# Tuning a nanobody against a type II secretion system protein

The surface this nanobody covered on its target, a type II secretion system protein, was mostly helical, with a few loop residues. It offered a mix of aromatic rings, methionines and small alanines, along with charged glutamates and lysines. All the structures and binding outcomes described here came from computation, and none was measured.

The target, possibly one domain of the full protein: MHKQAILTQLGYGLTPSTEAQLDRVIAHTVGFENVEKHLIALHDALKAYHGFVALSSNKDYFKIKNEAPSSEMIEEVNDMILKWSAKYKITVEKVPNKNTYYVIGYKS

The starting nanobody: QLQLVESGGGLVQAGGSMRLSCAASRNVDKYAMGWHRQAPGKQRELVAKIKDGSTTYADSVKGRFTISRDNTKNTVYLQMNSLKVEDTAVYYCAAFDEDAFKFYWGQGTQVTVSS

Co-folded model of the target and the binder:
């Protein structure tokens, strides 16, 4: 299934629990068909800068997490996330006091 | 398409110095160029980055490592001073296209710091 490929690309095990979690997150993501490939590409690019995409279990969003190894690099990666958001018209929402962004969806 | 080839790695004693070079197959002015490293059993980590003359470093190497570039040779360097055993890793050159969100990677060069 296509969803199993998404889980594998994001580094998740293929279990009924993770598949159900992905289903909820996809359903909650506005315009996911316009988000998916750009989100996977961002995940792959961000790993080199200690960033990654994850599933949030308590808000049913994809999250973009920024764990860059210095405050200076954290700011650069945050800027990359915001440029990505603007370029592909994918609305993100920063989690207060965290270097983490919820992926809301396309054209919001 | 873009090819990156690292050189300059090898064995060095703790406290020593070493310079890594990364030769690009074509002009790399538009890319954010960087050095990353992967120690045995660890994840690859960003060490240093240079873009448009601006440099940034991981906290673990600040004051000891310097990234630079020679635009006339399409070459990026990593000068490593005051080397420590924990600097032992495979070092990778990377080019990041910020417009396409795409990385290009070299094959890596081994750096081994002995006590």
């Amino acid at each position: 299934m296509h969803k199993q490929a998404i889980l594998t690309q994001l580094g998740y095990g293929l279990t009924p629990s993770t598949e159900a979690q992905l289903d909820r997150v996809i359903a909650h993501t506005v315009g996911f068909e316009n988000v998916e490939k750009h989100l996977i590409a961002l995940h792959d690019a961000l790993k080199a800068y200690h960033g990654f995409v994850a599933l949030s279990s308590n808000k049913d969003y994809f999250k973009i997490k920024n764990e860059a190894p210095s405050s200076e690099m954290i700011e650069e990666v945050n800027d990359m996330i915001l440029k990505w958001s603007a370029k592909y018209k994918i609305t993100v929402e920063k989690v207060p006091n965290k270097n983490t962004y919820y992926v809301i969806g396309y054209k919001s | 398409q873009l090819q990156l080839v690292e050189s300059g790695g090898g064995l060095v004693q703790a406290g020593g110095s070493m310079r890594l070079s990364c030769a690009a197959s074509r002009n790399v002015d538009k890319y954010a160029m960087g050095w990353h490293r992967q120690a045995p059993g660890k994840q690859r980590e960003l060490v240093a980055k240079i873009k448009d003359g601006s440099t940034t470093y991981a906290d673990s190497v600040k004051g000891r490592f310097t990234i630079s570039r020679d635009n006339t040779k399409n070459t990026v360097y990593l000068q490593m001073n005051s080397l420590k055993v924990e600097d032992t890793a495979v070092y990778y050159c990377a080019a990041f296209d910020e417009d396409a969100f795409k990385f290009y990677w070299g094959q890596g060069t081994q750096v081994t710091v002995s006590s």

Residues are numbered sequentially along each chain, not by an antibody scheme. Each trial modified the best design so far, called the incumbent. The starting nanobody could not be placed on the target with confidence.

Trial 1. Thr55Glu and Thr56Lys, both in the binder's CDR2 loop, gave a better predicted binder and were carried forward. A defined complex emerged, with Lys56 lying against target Glu72, Met73 and Glu76 and forming a salt bridge to Glu76. Glu55 only grazed target Glu72. A long, positive side chain suits this acidic patch, although the paired substitutions left the credit unassigned.

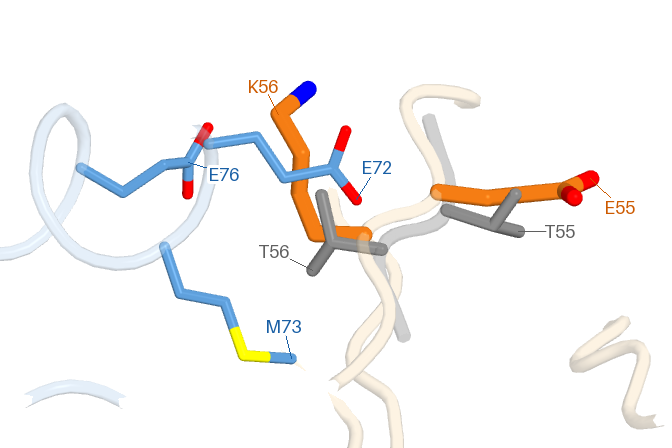
Thr55Glu and Thr56Lys, with old side chains in gray, new ones in orange, and target Glu72, Met73 and Glu76 in blue. Each close-up shows one of several predicted models, with close polar atoms joined by dashes; only those that persist from model to model count as bonds in the text.

Trial 2. Phe101Ile, in CDR3, made predicted binding far weaker. The phenylalanine had rested against target Leu42, Trp84 and Tyr88, whereas the isoleucine variant had no reliable placement. A branched aliphatic group probably could not replace a flat ring among these aromatic neighbours.

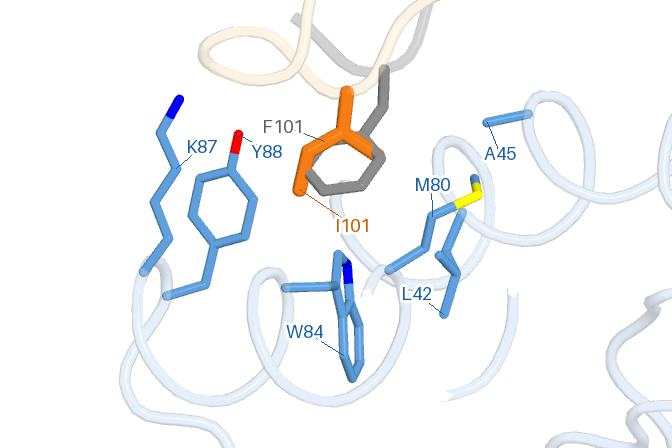
Phe101Ile beside target Leu42, Trp84 and Tyr88.

Trial 3. Phe96Tyr, also in CDR3, was superior by the score and joined the incumbent. The ring kept target Met80 but left Ala45 and Tyr49. Elsewhere, binder Phe101 gained target Lys83 and Lys87, binder Arg44 replaced Leu46 in hydrogen bonding to target His50, and binder His36 lost its bond to target Ala48 and its packing with Tyr49. The added hydroxyl had no evident partner, and these exchanges did not clearly explain the gain.

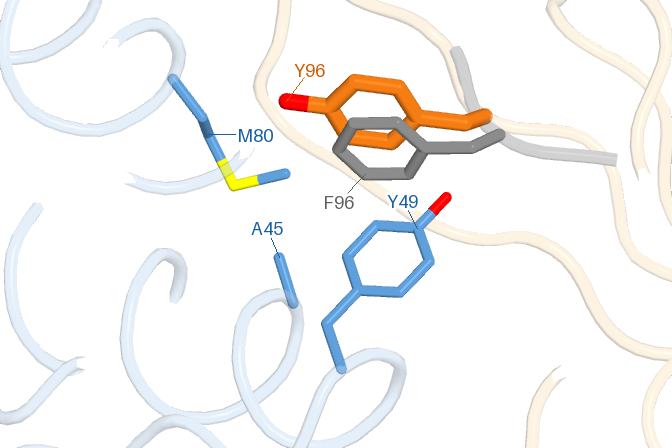
Phe96Tyr with target Ala45, Tyr49 and Met80.

Trial 4. Ala32Thr in CDR1, together with the reversion Tyr96Phe, produced a far poorer predicted binder. Ala32 had made no lasting target contact, Tyr96 had touched target Met80, and the variant could not be positioned confidently. Since Phe96 had supported a defined complex in trial 1, Thr32 was the likely cause, perhaps by crowding the nanobody's own loops.

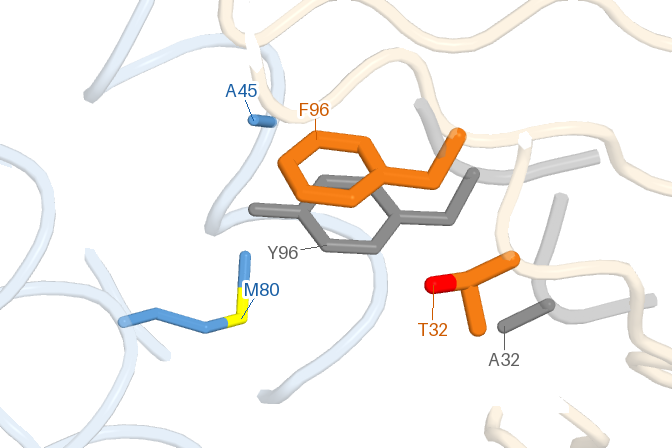
Ala32Thr and Tyr96Phe with target Ala45 and Met80.

Trial 5. With Phe101Val, predicted binding was much weaker. The incumbent's ring lay against target Lys83, Trp84, Lys87 and Tyr88, and no dependable arrangement remained without it. Valine was presumably too short to span that surface.

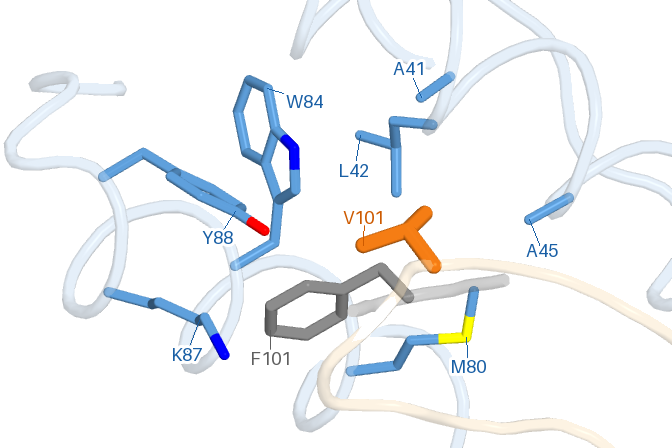
Phe101Val near target Trp84, Lys87 and Tyr88.

Trial 6. Phe101Tyr proved far inferior by the score. Although it preserved the ring that had met target Trp84 and Tyr88, the binding geometry became uncertain. The extra hydroxyl may have been hard to accommodate in a snug, largely nonpolar site.

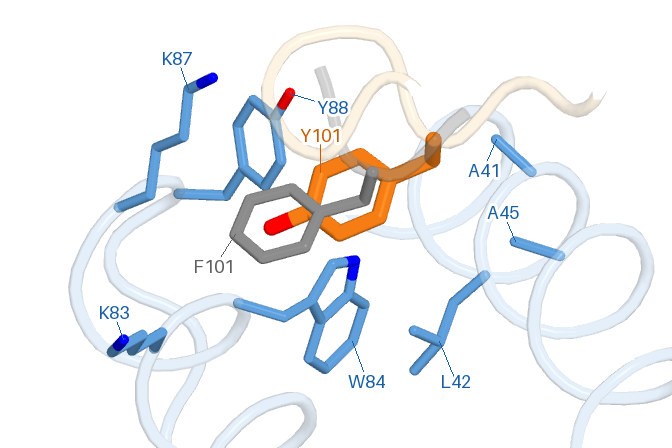
Phe101Tyr among target Lys83, Trp84, Lys87 and Tyr88.

Trial 7. Tyr96Ile yielded a much poorer predicted binder. Tyrosine had leaned on target Met80, while isoleucine left the nanobody without a convincing orientation. Aromatic rings pair well with methionine sulfur, which may be why both phenylalanine and tyrosine could support a complex here.

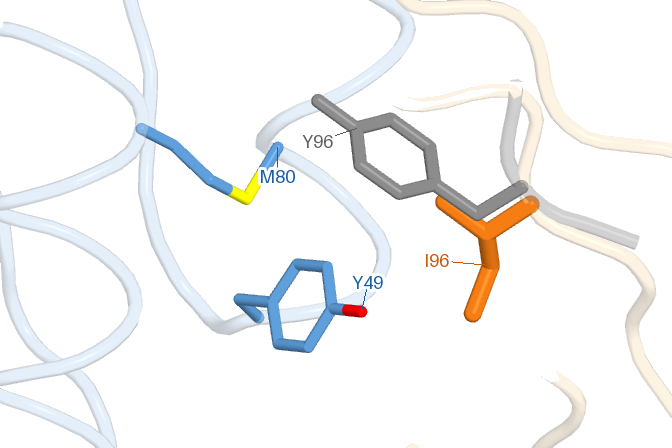
Tyr96Ile next to target Tyr49 and Met80.

Trial 8. Ala100Glu, in CDR3, left predicted binding far weaker. Alanine had merely brushed target Tyr88, yet the glutamate variant had no trustworthy placement. So light a contact explained little, though another negative charge after binder Glu98 and Asp99 might have disturbed the loop.

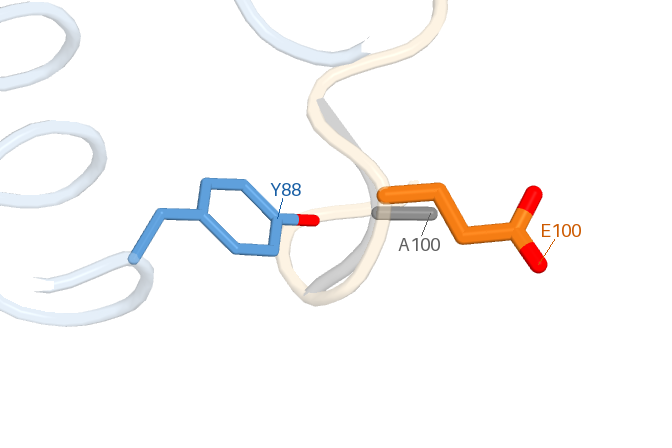
Ala100Glu beside target Tyr88.

Trial 9. Asp99Pro, in CDR3, was inferior by the score. The backbone hydrogen bond to target Lys87 survived, but the nanobody shifted. Binder Leu46 gained target His50 and Pro69, and binder Lys49 gained target Tyr49, while binder Arg44, Tyr96 and Phe101 lost target His50, Met80 and Lys83, respectively. Proline's rigid backbone plausibly reshaped the loop.

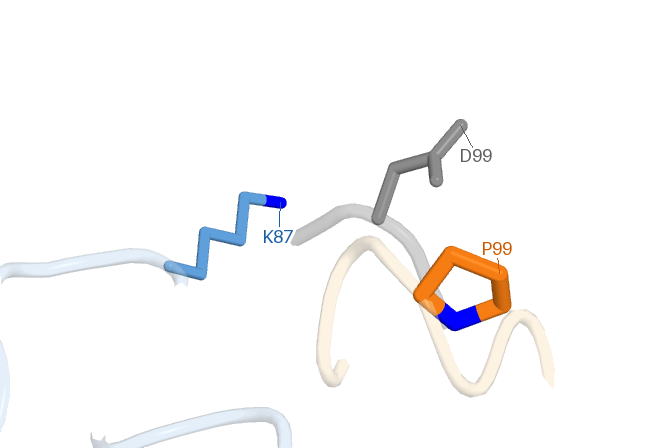
Asp99Pro with target Lys87.

Trial 10. Combining Phe101Ser and Phe103Met in CDR3 made a far poorer predicted binder. Phe101 had covered the patch around target Trp84, and Phe103 had sat on target Ala45, Ala48 and Tyr49. With both rings gone, no clear complex formed in the model. Lost hydrophobic packing was a likely reason, but the two effects could not be separated.

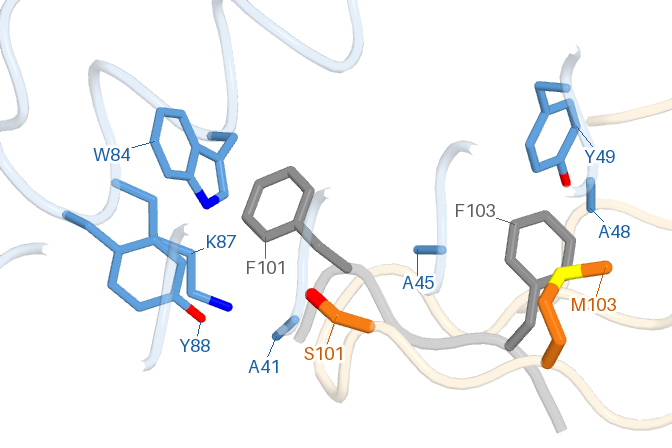
Phe101Ser and Phe103Met with target Ala45, Ala48, Tyr49, Trp84 and Tyr88.

Trial 11. Asp99Glu with Phe101Tyr gave much weaker predicted binding. Glu99 retained the backbone bond to target Lys87. Tyr101 kept target Trp84 and Tyr88 but exchanged Lys83 and Lys87 for Leu42 and Ala45. Tyrosine alone had already been costly in trial 6, so Glu99 apparently restored a defined complex without making up the loss.

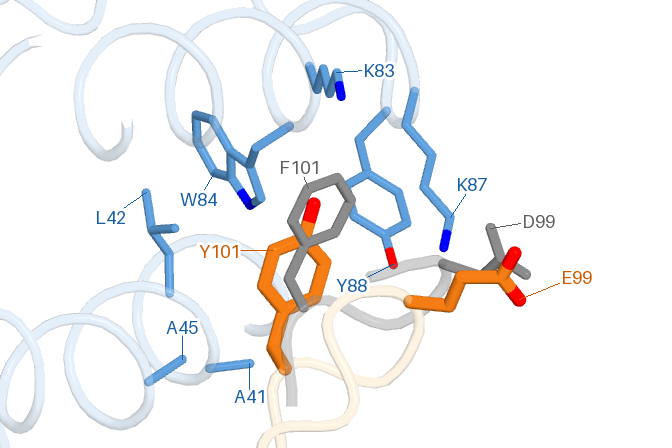
Asp99Glu and Phe101Tyr with target Leu42, Ala45, Trp84, Lys87 and Tyr88.

Trial 12. Phe101Ile, now on the incumbent carrying Tyr96, was again far inferior by the score. Ring packing around target Trp84 and Tyr88 gave way to an uncertain placement, suggesting that the preference for phenylalanine held with either ring at binder position 96.

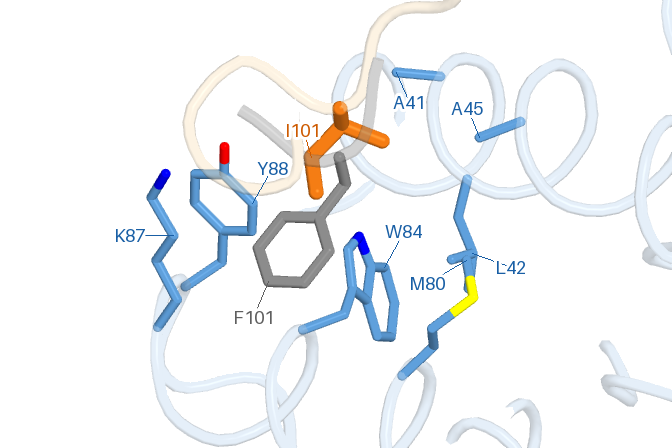
Phe101Ile near target Met80, Trp84, Lys87 and Tyr88.

Trial 13. Phe101Trp resulted in a much poorer predicted binder. The larger ring touched target Leu42, Ala45 and Trp84 and hydrogen bonded to Tyr88, but gave up packing against Lys83, Lys87 and Tyr88. The fit of the ring seemed to matter more than added bulk or a new hydrogen bond.

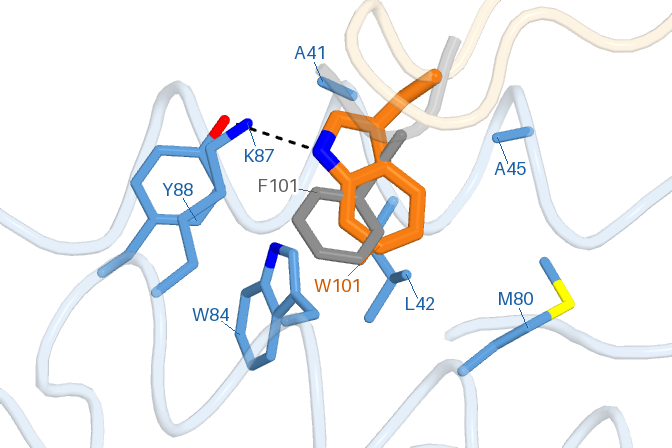
Phe101Trp among target Leu42, Ala45, Trp84 and Tyr88.

Trial 14. After Glu98Ser and Phe101Leu in CDR3, predicted binding was far weaker. Glu98 had formed a salt bridge with target Lys83 while sitting near the like-charged Asp79. The variant lacked both that charge and the ring against target Trp84, and it could not be placed reliably. Either loss may have contributed.

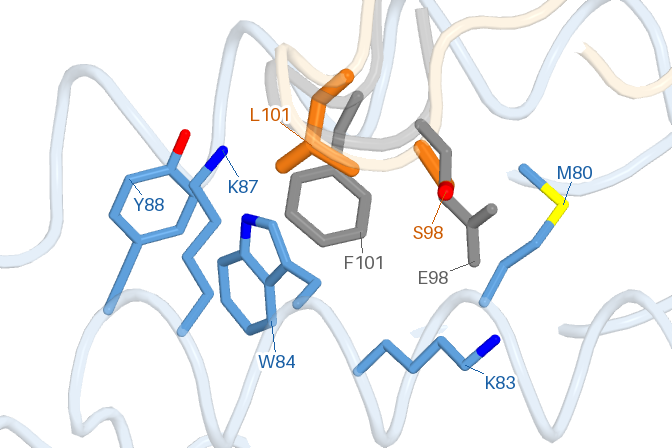
Glu98Ser and Phe101Leu with target Lys83, Trp84, Lys87 and Tyr88.

Trial 15. Lys49Met, in CDR2, made predicted binding stronger and was kept. Lysine's salt bridge to target Glu76 was replaced by methionine packing against target Tyr49, Met73 and Glu76. Binder His36 regained target Ala48 and Tyr49, and binder Leu46 took back the bond to target His50 from Arg44. A flexible, nonpolar chain probably suited this spot, especially as binder Lys51 and Lys56 paired with target Glu76.

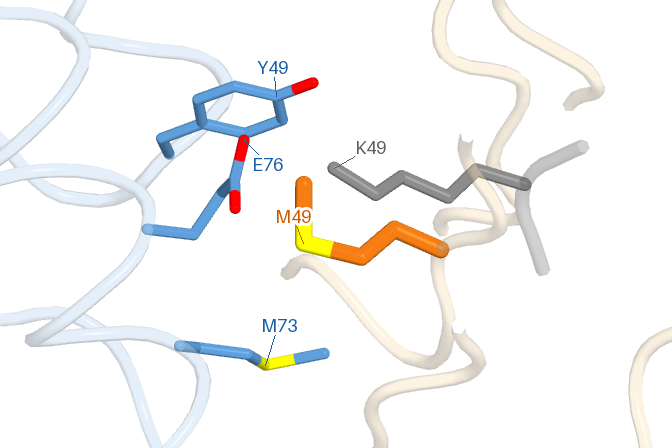
Lys49Met beside target Tyr49, Met73 and Glu76.

Trial 16. Ala100Gln left predicted binding about the same, so the incumbent stayed. Both side chains only skimmed target Lys87, and binder Glu98 came close to the like-charged target Asp79. Tolerance of glutamine hinted that charge, more than size, had hurt in trial 8, although the incumbent had changed since then.

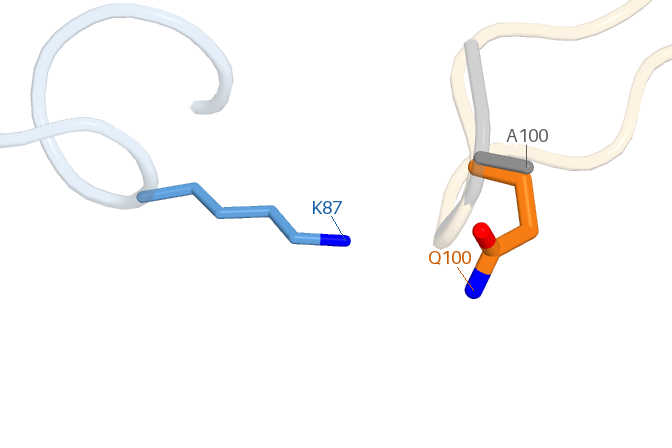
Ala100Gln next to target Lys87.

The best design came from trial 15 and carried Lys49Met, Thr55Glu, Thr56Lys and Phe96Tyr. It was a far better predicted binder than the start, with a confidently modelled interface.

Its sequence: QLQLVESGGGLVQAGGSMRLSCAASRNVDKYAMGWHRQAPGKQRELVAMIKDGSEKYADSVKGRFTISRDNTKNTVYLQMNSLKVEDTAVYYCAAYDEDAFKFYWGQGTQVTVSS

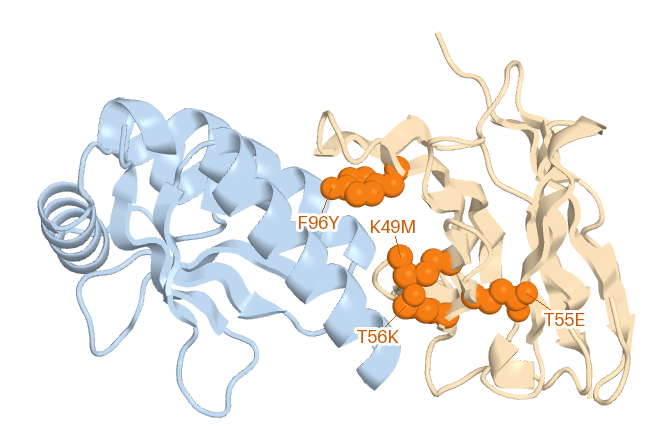
The final complex, with the target in pale blue, the binder in pale orange, and side chains that differ from the start as orange spheres.

Against this target, the predictions favored aromatic CDR3 side chains on the helices: Phe101 against target Lys83, Trp84, Lys87 and Tyr88, and Tyr96 against target Tyr49 and Met80. Binder Phe103 covered target Ala45, Ala48 and Tyr49, and binder Glu98 paired with target Lys83, though neither was changed alone. In CDR2, they favored nonpolar Met49 near target Tyr49 and Met73, and positive Lys56, introduced with Glu55, near target Glu76. Framework His36, Leu46, Asp59 and Trp105 added contacts that went untested.

The predictions argued against every replacement tried for binder Phe101, even other aromatics. They also disfavored isoleucine at 96, proline at 99, glutamate at 100 and probably threonine at 32.